Designing a nanobody against a TusA family sulfurtransferase

The target is a small TusA family sulfurtransferase from the Terrabacteria group of bacteria. The binding site lies along the edge and face of its beta sheet and takes in neighboring loops and helices.

Target sequence: MSASVEELKAIATPVVVDARGVSCPGPILAAKKQIAGVTVGNVMEVLATDSGTLKDIPAWCRKMGHDFLGSFEEAGAIHLFLRKAK

Starting nanobody, 123 residues: QVQLVESGGGLVQAGGSLRLSCAASGRPFSIYSAGWFRQAPGKERESVAAIRWIGGSTHYADSVKGRFTISRDNSKNTVYLQMNSLKPEDTAVYYCAANVLPKSPGGVSHDYWGQGTQVTVSS

Co-folded model of the target and the binder:
């Protein structure tokens, strides 16, 4: 169940992975690398500019069993949010 | 690497105003978001206000909405908290916190905290 843009922006302490300016598959690879350091139940926010992330990140979350919370575009960046489930 | 220094705290009568400042300094860095937190004696630290650098969106705790305003000055790497209509229950140590973006592509952000500034509101 996806969250509204307002709910996503209110997440106070996400772990932010900055993958802006990185072409696919770079953003998904960065998320895969950094997720190991995220506590179960905590949120990762991925910053990206490659629109392929809009397909790749949700697909990866489904495969791994993480909760994809939603995304929005703002100021030239794609903001994707997921919660580590396991 | 990044240092946050709060200022502007003090003693004020109920109904009064204070403006807190939080200056960030260090080697070149990019702030992603910043916020103010407070902790009263015997209570847990709580989020008061936050601002995102991208888009400038703000968030406030229900207890301060309409009275407090968070703002930023990108040229000074400074975050402000304008506190109006202060109440005795606003008495706390106020902490500035900032989420700083990584230098390397694909890296992860890091949170920095200031030392805190005391705000005391007398009835």
């Amino acid at each position: 169940m996806s969250a509204s843009v307002e709910e996503l922006k209110a997440i106070a302490t996400p772990v932010v992975v900055d993958a802006r300016g990185v072409s696919c598959p770079g953003p998904i690879l960065a998320a895969k690398k950094q997720i190991a350091g995220v506590t179960v139940g905590n949120v990762m926010e991925v910053l990206a500019t490659d629109s392929g992330t809009l397909k790749d990140i949700p697909a990866w979350c489904r495969k791994m069993g993480h909760d994809f919370l939603g995304s929005f575009e703002e100021a030239g960046a794609i903001h994707l949010f997921l919660r580590k489930a396991k | 690497q990044v240092q946050l220094v709060e200022s502007g705290g003090g003693l004020v009568q109920a109904g009064g105003s204070l403006r807190l400042s939080c200056a960030a300094s260090g080697r070149p860095f990019s702030i992603y978001s910043a916020g103010w937190f407070r902790q009263a004696p015997g209570k847990e630290r709580e989020s008061v206000a936050a601002i995102r650098w991208i888009g400038g969106s703000t968030h406030y705790a229900d207890s301060v909405k309409g009275r407090f305003t968070i703002s930023r000055d990108n040229s000074k790497n400074t975050v402000y908290l304008q506190m109006n209509s202060l109440k005795p229950e606003d008495t706390a140590v106020y902490y500035c916190a900032a989420n700083v973006l990584p230098k390397s592509p694909g890296g992860v952000s890091h949170d920095y905290w200031g030392q805190g500034t005391q705000v005391t509101v007398s009835s």

All structures and binding effects described here are computed predictions rather than measurements. Numbering runs sequentially along each chain and follows no antibody scheme.

At the start, the binder's CDR3 loop pairs its backbone with the target's edge strand at V16 and D18. CDR1 rests on target V16, E45 and L47, while CDR2 reaches target K9, A10, E45 and H79. Each step mutates the incumbent, the best binder so far, and is compared with it.

Q: Binder G107 and S109 hydrogen bond through their backbones to target D18 and V16, respectively, and S109 also lies against V16. What does G107->Y + S109->D do?

A: The variant ranks far lower, and the model cannot place it reliably. A ring and a negative charge may be hard to fit where two backbones run so close, though either could be responsible.

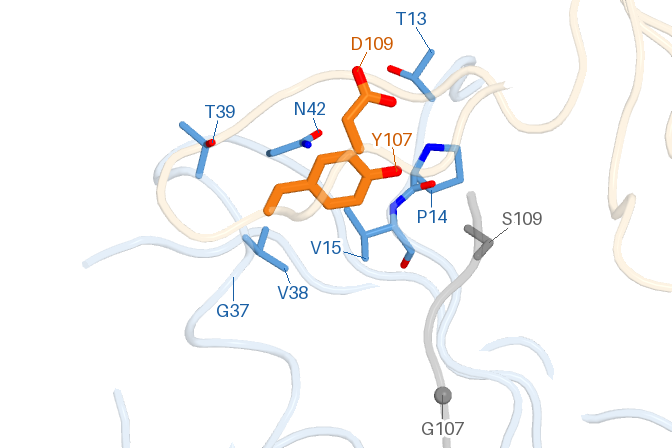
G107->Y + S109->D overlaid on the earlier pose near target P14, V15 and V38, with old side chains gray, new ones orange and target residues blue. Throughout, dashed lines are the polar contacts of just the one model drawn; the text goes by what most predictions agree on, which may be fewer bonds.

Q: Binder R52 forms a salt bridge with target E45, hydrogen bonds to H79 and leans on K9. How does R52->L + S109->Q fare, with the serine beside target V16 changing too?

A: It is far less likely to bind, by the model, and has no dependable pose. Leucine cannot pair with the target's glutamate, and glutamine may crowd the strand.

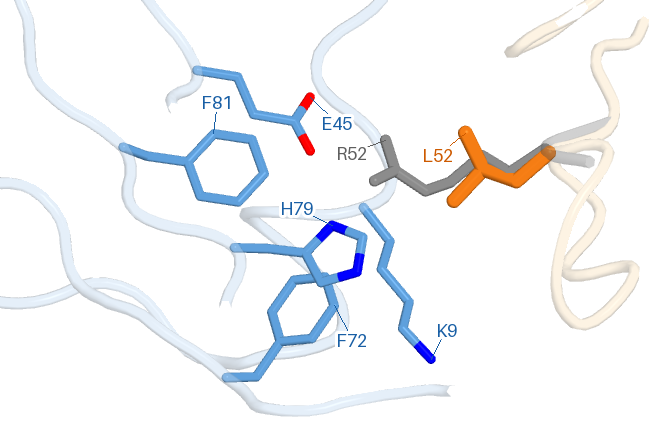
R52->L overlaid on the earlier pose among target K9, E45 and H79.

Q: Binder G106 makes backbone hydrogen bonds to target D18 and Q34. What happens with R52->S + G106->D, which also replaces the partner of target E45?

A: This pair ranks far worse and leaves the binding position uncertain. Serine gives up the salt bridge, while aspartate could bring a repelling charge close to target D18.

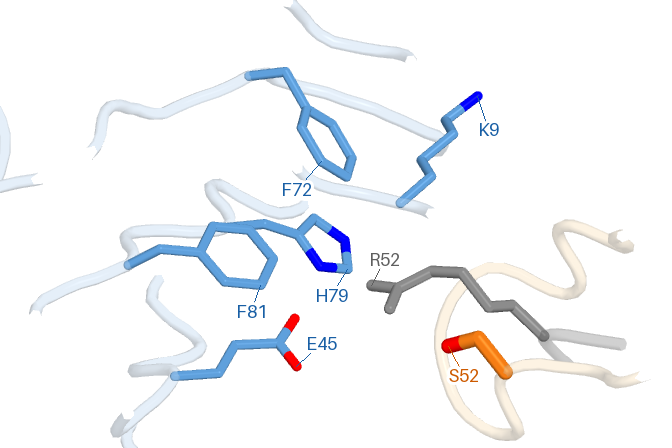
R52->S with target K9, E45 and H79.

Q: Binder Y32, in CDR1, covers target V16, E45 and L47 and hydrogen bonds to E45 and H79. What comes of Y32->R + R52->H, changing both residues bonded to E45?

A: The ranking is about the same, so the starting design stays. R32 takes over the salt bridge to target E45, touches P14 and bonds to the I11 backbone, while H52 keeps only the K9 contact. Binder S33, S109 and D111 gain contacts along target A12 to P14, and binder I54 leaves H79. Supplying the positive charge from another position plausibly compensates for losing R52.

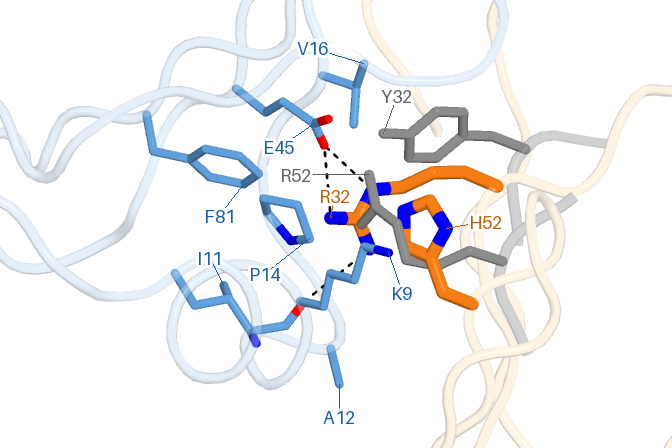
Y32->R + R52->H with target K9, I11, P14 and E45.

Q: And Y32->F alone, removing the hydroxyl that bonds to target E45 and H79?

A: It ranks higher and becomes the incumbent. F32 still covers target V16, E45 and L47, without the hydrogen bonds. The ring seems to be what counts. With binder R52 already serving E45 and H79, the hydroxyl may not repay the cost of shedding its water.

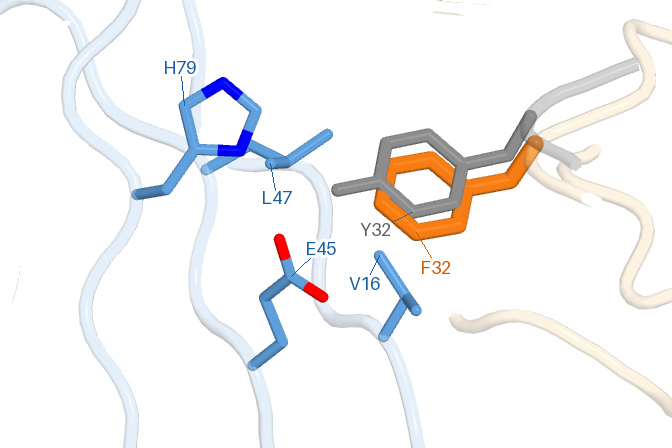
Y32->F with target V16, E45, L47 and H79.

Q: Binder G55, in CDR2, only grazes target E74, while S109 sits against target V16. How does G55->K + S109->W compare?

A: By the model, binding is far less likely, and no convincing complex emerges. Lysine might have complemented the glutamate, but tryptophan is probably too large for the strand pairing. The CDR2 turn may also need its glycine.

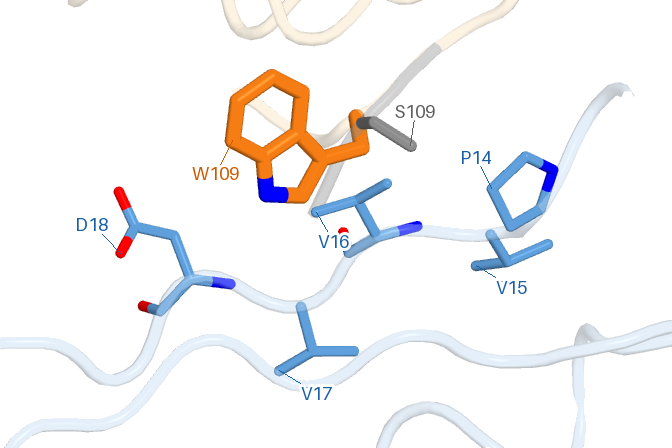
S109->W overlaid on the earlier pose beside target P14 through D18.

Q: Binder F32 lies over target V16, E45 and L47, and binder L101, in CDR3, touches V16 and D18. What follows from F32->L + L101->M?

A: The design ranks far lower, with no trustworthy pose. Both replacements are hydrophobic, which suggests that shape matters around target V16, although the two effects cannot be separated.

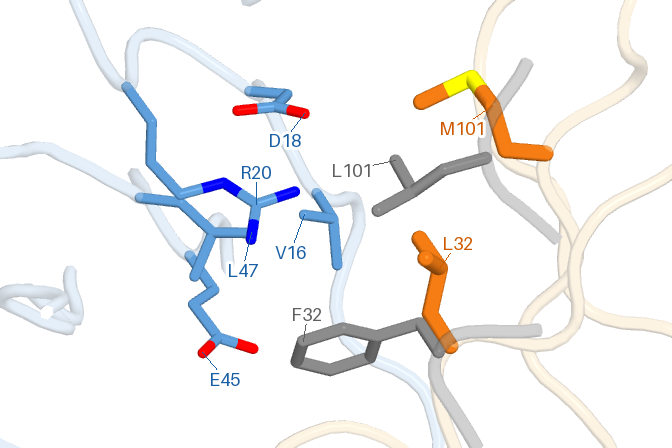
F32->L + L101->M with target V16, D18, E45 and L47.

Q: What about R52->N + G55->A, at the binder's salt bridge to target E45 and its glancing contact with E74?

A: It ranks far worse, and its placement is unresolved. Asparagine is short and neutral, and no new positive charge stands in for the arginine. Alanine could also strain the turn.

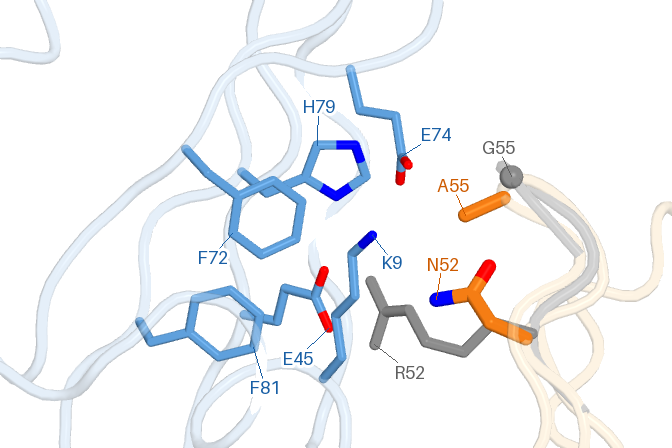
R52->N + G55->A overlaid on the earlier pose near target E45, E74 and H79.

Q: Binder S57, in CDR2, brushes target K9, and binder N99, in CDR3, hydrogen bonds to the target P14 backbone. What is the effect of S57->H + N99->T?

A: The variant is more likely to bind, by the model, and both mutations join F32 in the incumbent. H57 settles against target K9, while T99 gives up the hydrogen bond and just skims V16. A ring along the lysine's carbon chain could explain the gain, but threonine may contribute too.

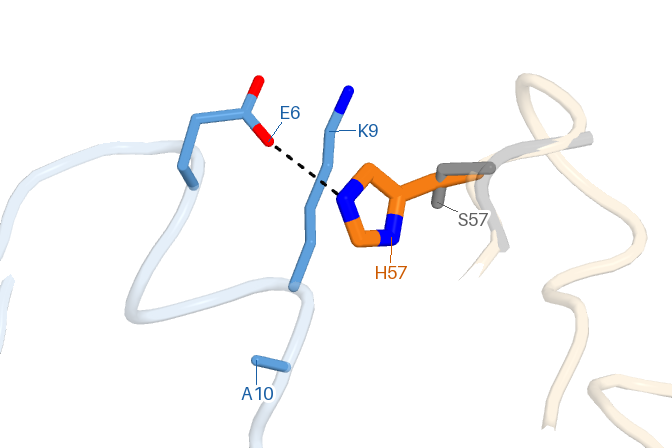
S57->H with target E6, K9 and A10.

Q: Binder I54, in CDR2, rests against target H79. How does I54->W do?

A: It ranks lower, even though W54 reaches target R20 and L47 as well as H79. The added contacts do not explain the result. Perhaps the large ring fits less comfortably than compact isoleucine.

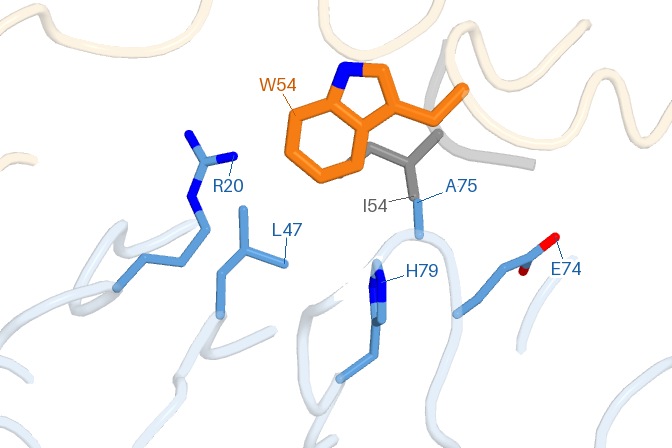
I54->W with target R20, L47 and H79.

Q: Binder V108 touches target Q34, and its neighbor S109 pairs with target V16. Where does V108->L + S109->W land?

A: It ranks far worse, and the model finds no reliable arrangement. Every variant so far with a larger residue at 109 has lost its pose. Crowding there is a reasonable suspicion, though each carried a second mutation.

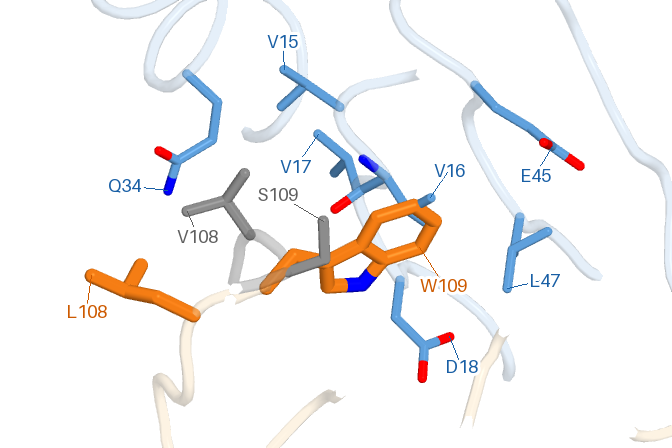
V108->L + S109->W overlaid on the earlier pose near target V16, D18 and Q34.

Q: Binder D111, late in CDR3, has no persistent contact with the target. What does D111->N change?

A: The model makes it less likely to bind. N111 touches target T13 and hydrogen bonds to its backbone, so the visible contacts do not account for the drop.

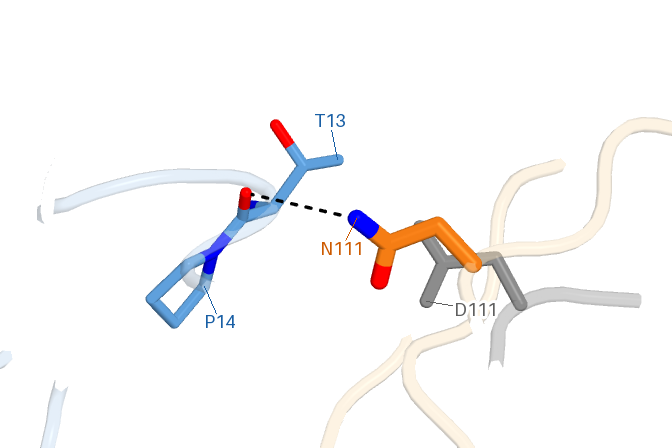
D111->N with target T13 and P14.

Q: What happens with V108->S, where the binder's valine meets target Q34?

A: Its rank is essentially unchanged, and the incumbent keeps valine. S108 stays against target Q34 and adds a hydrogen bond to it. That bond may offset the lost hydrophobic surface.

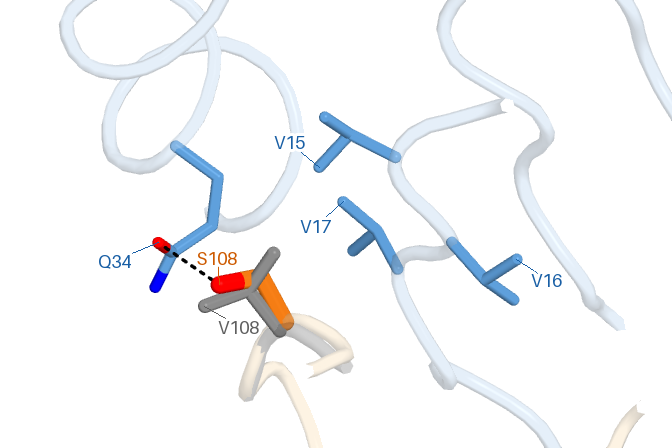
V108->S with target V15, V16, V17 and Q34.

Q: Binder S104, in CDR3, makes only faint contact with target D18, while binder I54 rests on H79. How does I54->W + S104->D turn out?

A: The combination ranks far lower, a larger fall than with I54->W alone. W54 now merely grazes target R20, and D104 remains marginal at D18. The aspartate may shift the fit so that tryptophan loses its seat on H79.

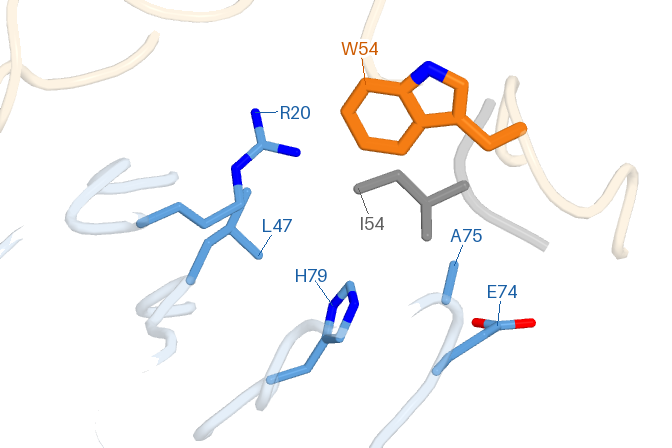
I54->W with target R20, L47, E74 and H79.

Q: Binder R52 contacts target K9, E45 and H79. What is the result of R52->K, which keeps the positive charge?

A: Predicted binding becomes far less likely. K52 only brushes target L8, K9 and E45, losing both the salt bridge and the bond to H79. Charge alone appears insufficient. Arginine's longer reach and flat, branched tip probably let it engage both partners at once.

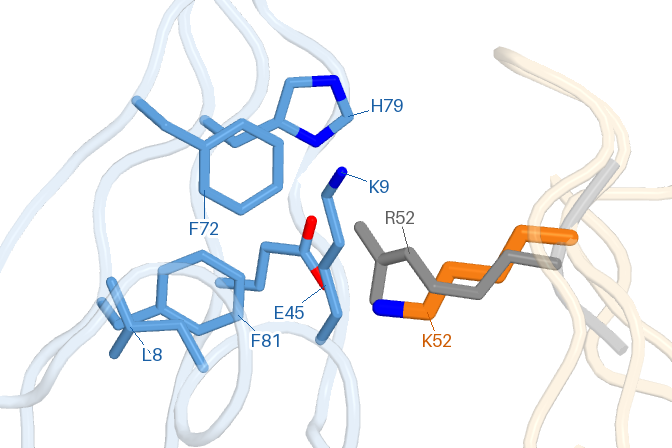
R52->K with target L8, K9, E45 and H79.

Q: In the incumbent, binder S104 skims target D18 and binder D111 has no lasting partner. What does S104->D + D111->N bring?

A: It ranks better, and both mutations are carried forward. D104 still hardly meets target D18, but N111 now hydrogen bonds to the backbone of P14, whereas on its own it chose T13. Since D111->N alone ranks worse, its effect depends on position 104. The aspartate may adjust the loop's shape or restore its net charge, though its own contacts offer no explanation.

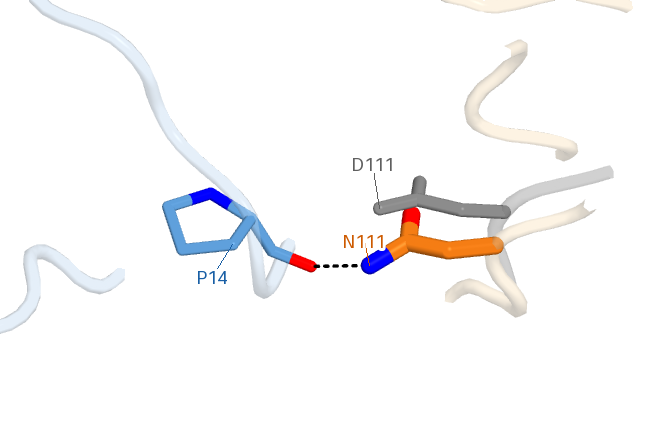
D111->N with target P14.

Q: Binder D104 lies at the fringe of target D18, and binder G106 shares a backbone hydrogen bond with that residue. How does D104->P + G106->V perform?

A: It ranks far lower. P104 has no stable contact, and V106 touches target A19 and V22 instead of bonding to D18. Binder L101 gains contact with target V16, but P102 leaves D18 and N111 loses its bond to P14. Two residues that restrict backbone angles probably reshape the loop.

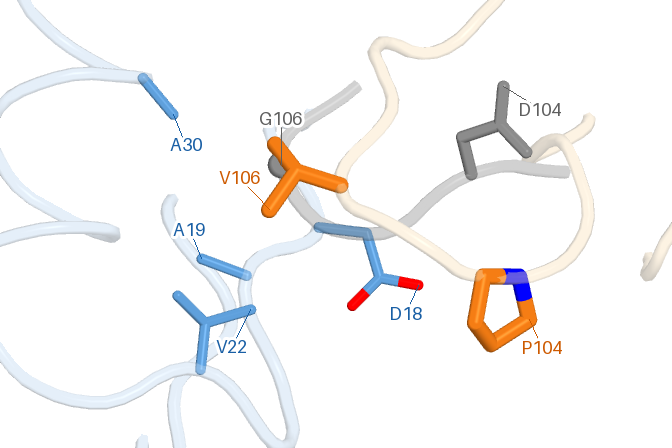
D104->P + G106->V with target D18, A19, V22 and A30.

Q: Binder F32 covers target V16, E45 and L47, and binder P102, in CDR3, sits against D18. What about F32->W + P102->K?

A: This variant is far less likely to bind, by the model. W32 keeps the old contacts, adds target H79 and hydrogen bonds to E45, but K102 finds no regular partner. Binder S33, F37 and A50 meet target A12, while R52 and I54 lose their links to H79 and N111 its bond to P14. The larger ring may displace CDR2, or removing proline may loosen CDR3.

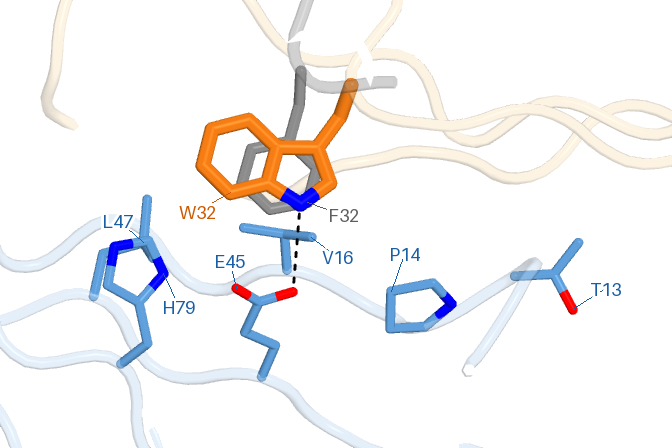
F32->W with target V16, E45, L47 and H79.

Q: What happens when F32->Y + H57->S restores the binder's original residues over target V16, E45 and L47 and beside target K9?

A: The design ranks far worse. Y32 regains its hydrogen bonds to target E45 and H79, and S57 again only brushes K9. Binder F37 picks up target A12, while N111 loses its bond to P14. This agrees with the earlier preference for phenylalanine and is consistent with a role for H57, without isolating it.

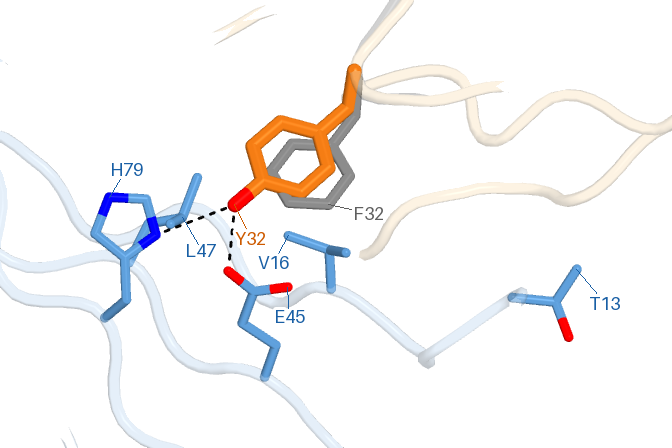
F32->Y with target V16, E45, L47 and H79.

The best design overall carries Y32->F + S57->H + N99->T + S104->D + D111->N. It ranks far higher than the start, and its interface is predicted with confidence.

Final sequence: QVQLVESGGGLVQAGGSLRLSCAASGRPFSIFSAGWFRQAPGKERESVAAIRWIGGHTHYADSVKGRFTISRDNSKNTVYLQMNSLKPEDTAVYYCAATVLPKDPGGVSHNYWGQGTQVTVSS

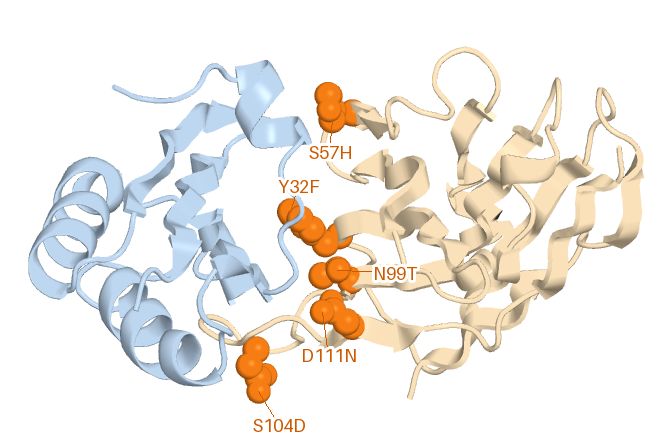
The whole final complex, with the target pale blue, the binder pale orange and the side chains that differ from the start as orange spheres.

For this target, the predictions favor a CDR3 whose backbone pairs with the strand at target V16 and D18, using binder G106, G107 and S109, with P102 against D18. Small residues appear to suit 106, 107 and 109, although replacements there were only tried in pairs. Binder 108, facing target Q34, accepts valine or serine.

On the sheet, they favor phenylalanine at binder 32 over target V16, E45 and L47, compact isoleucine at 54 against H79, and arginine at 52 bridging E45 and H79. Arginine at 32 with histidine at 52 is an alternative that only ties the starting design. At the margins, binder H57 and H59 meet the target helix at K9 and A10, and N111 bonds to the P14 backbone. H57 is supported together with T99, and N111 only with D104.

The predictions argue against leaving target E45 without an arginine partner, putting tryptophan at binder 54, and crowding or stiffening the strand-pairing part of CDR3. They also caution against choosing a mutation simply because it adds contacts or hydrogen bonds.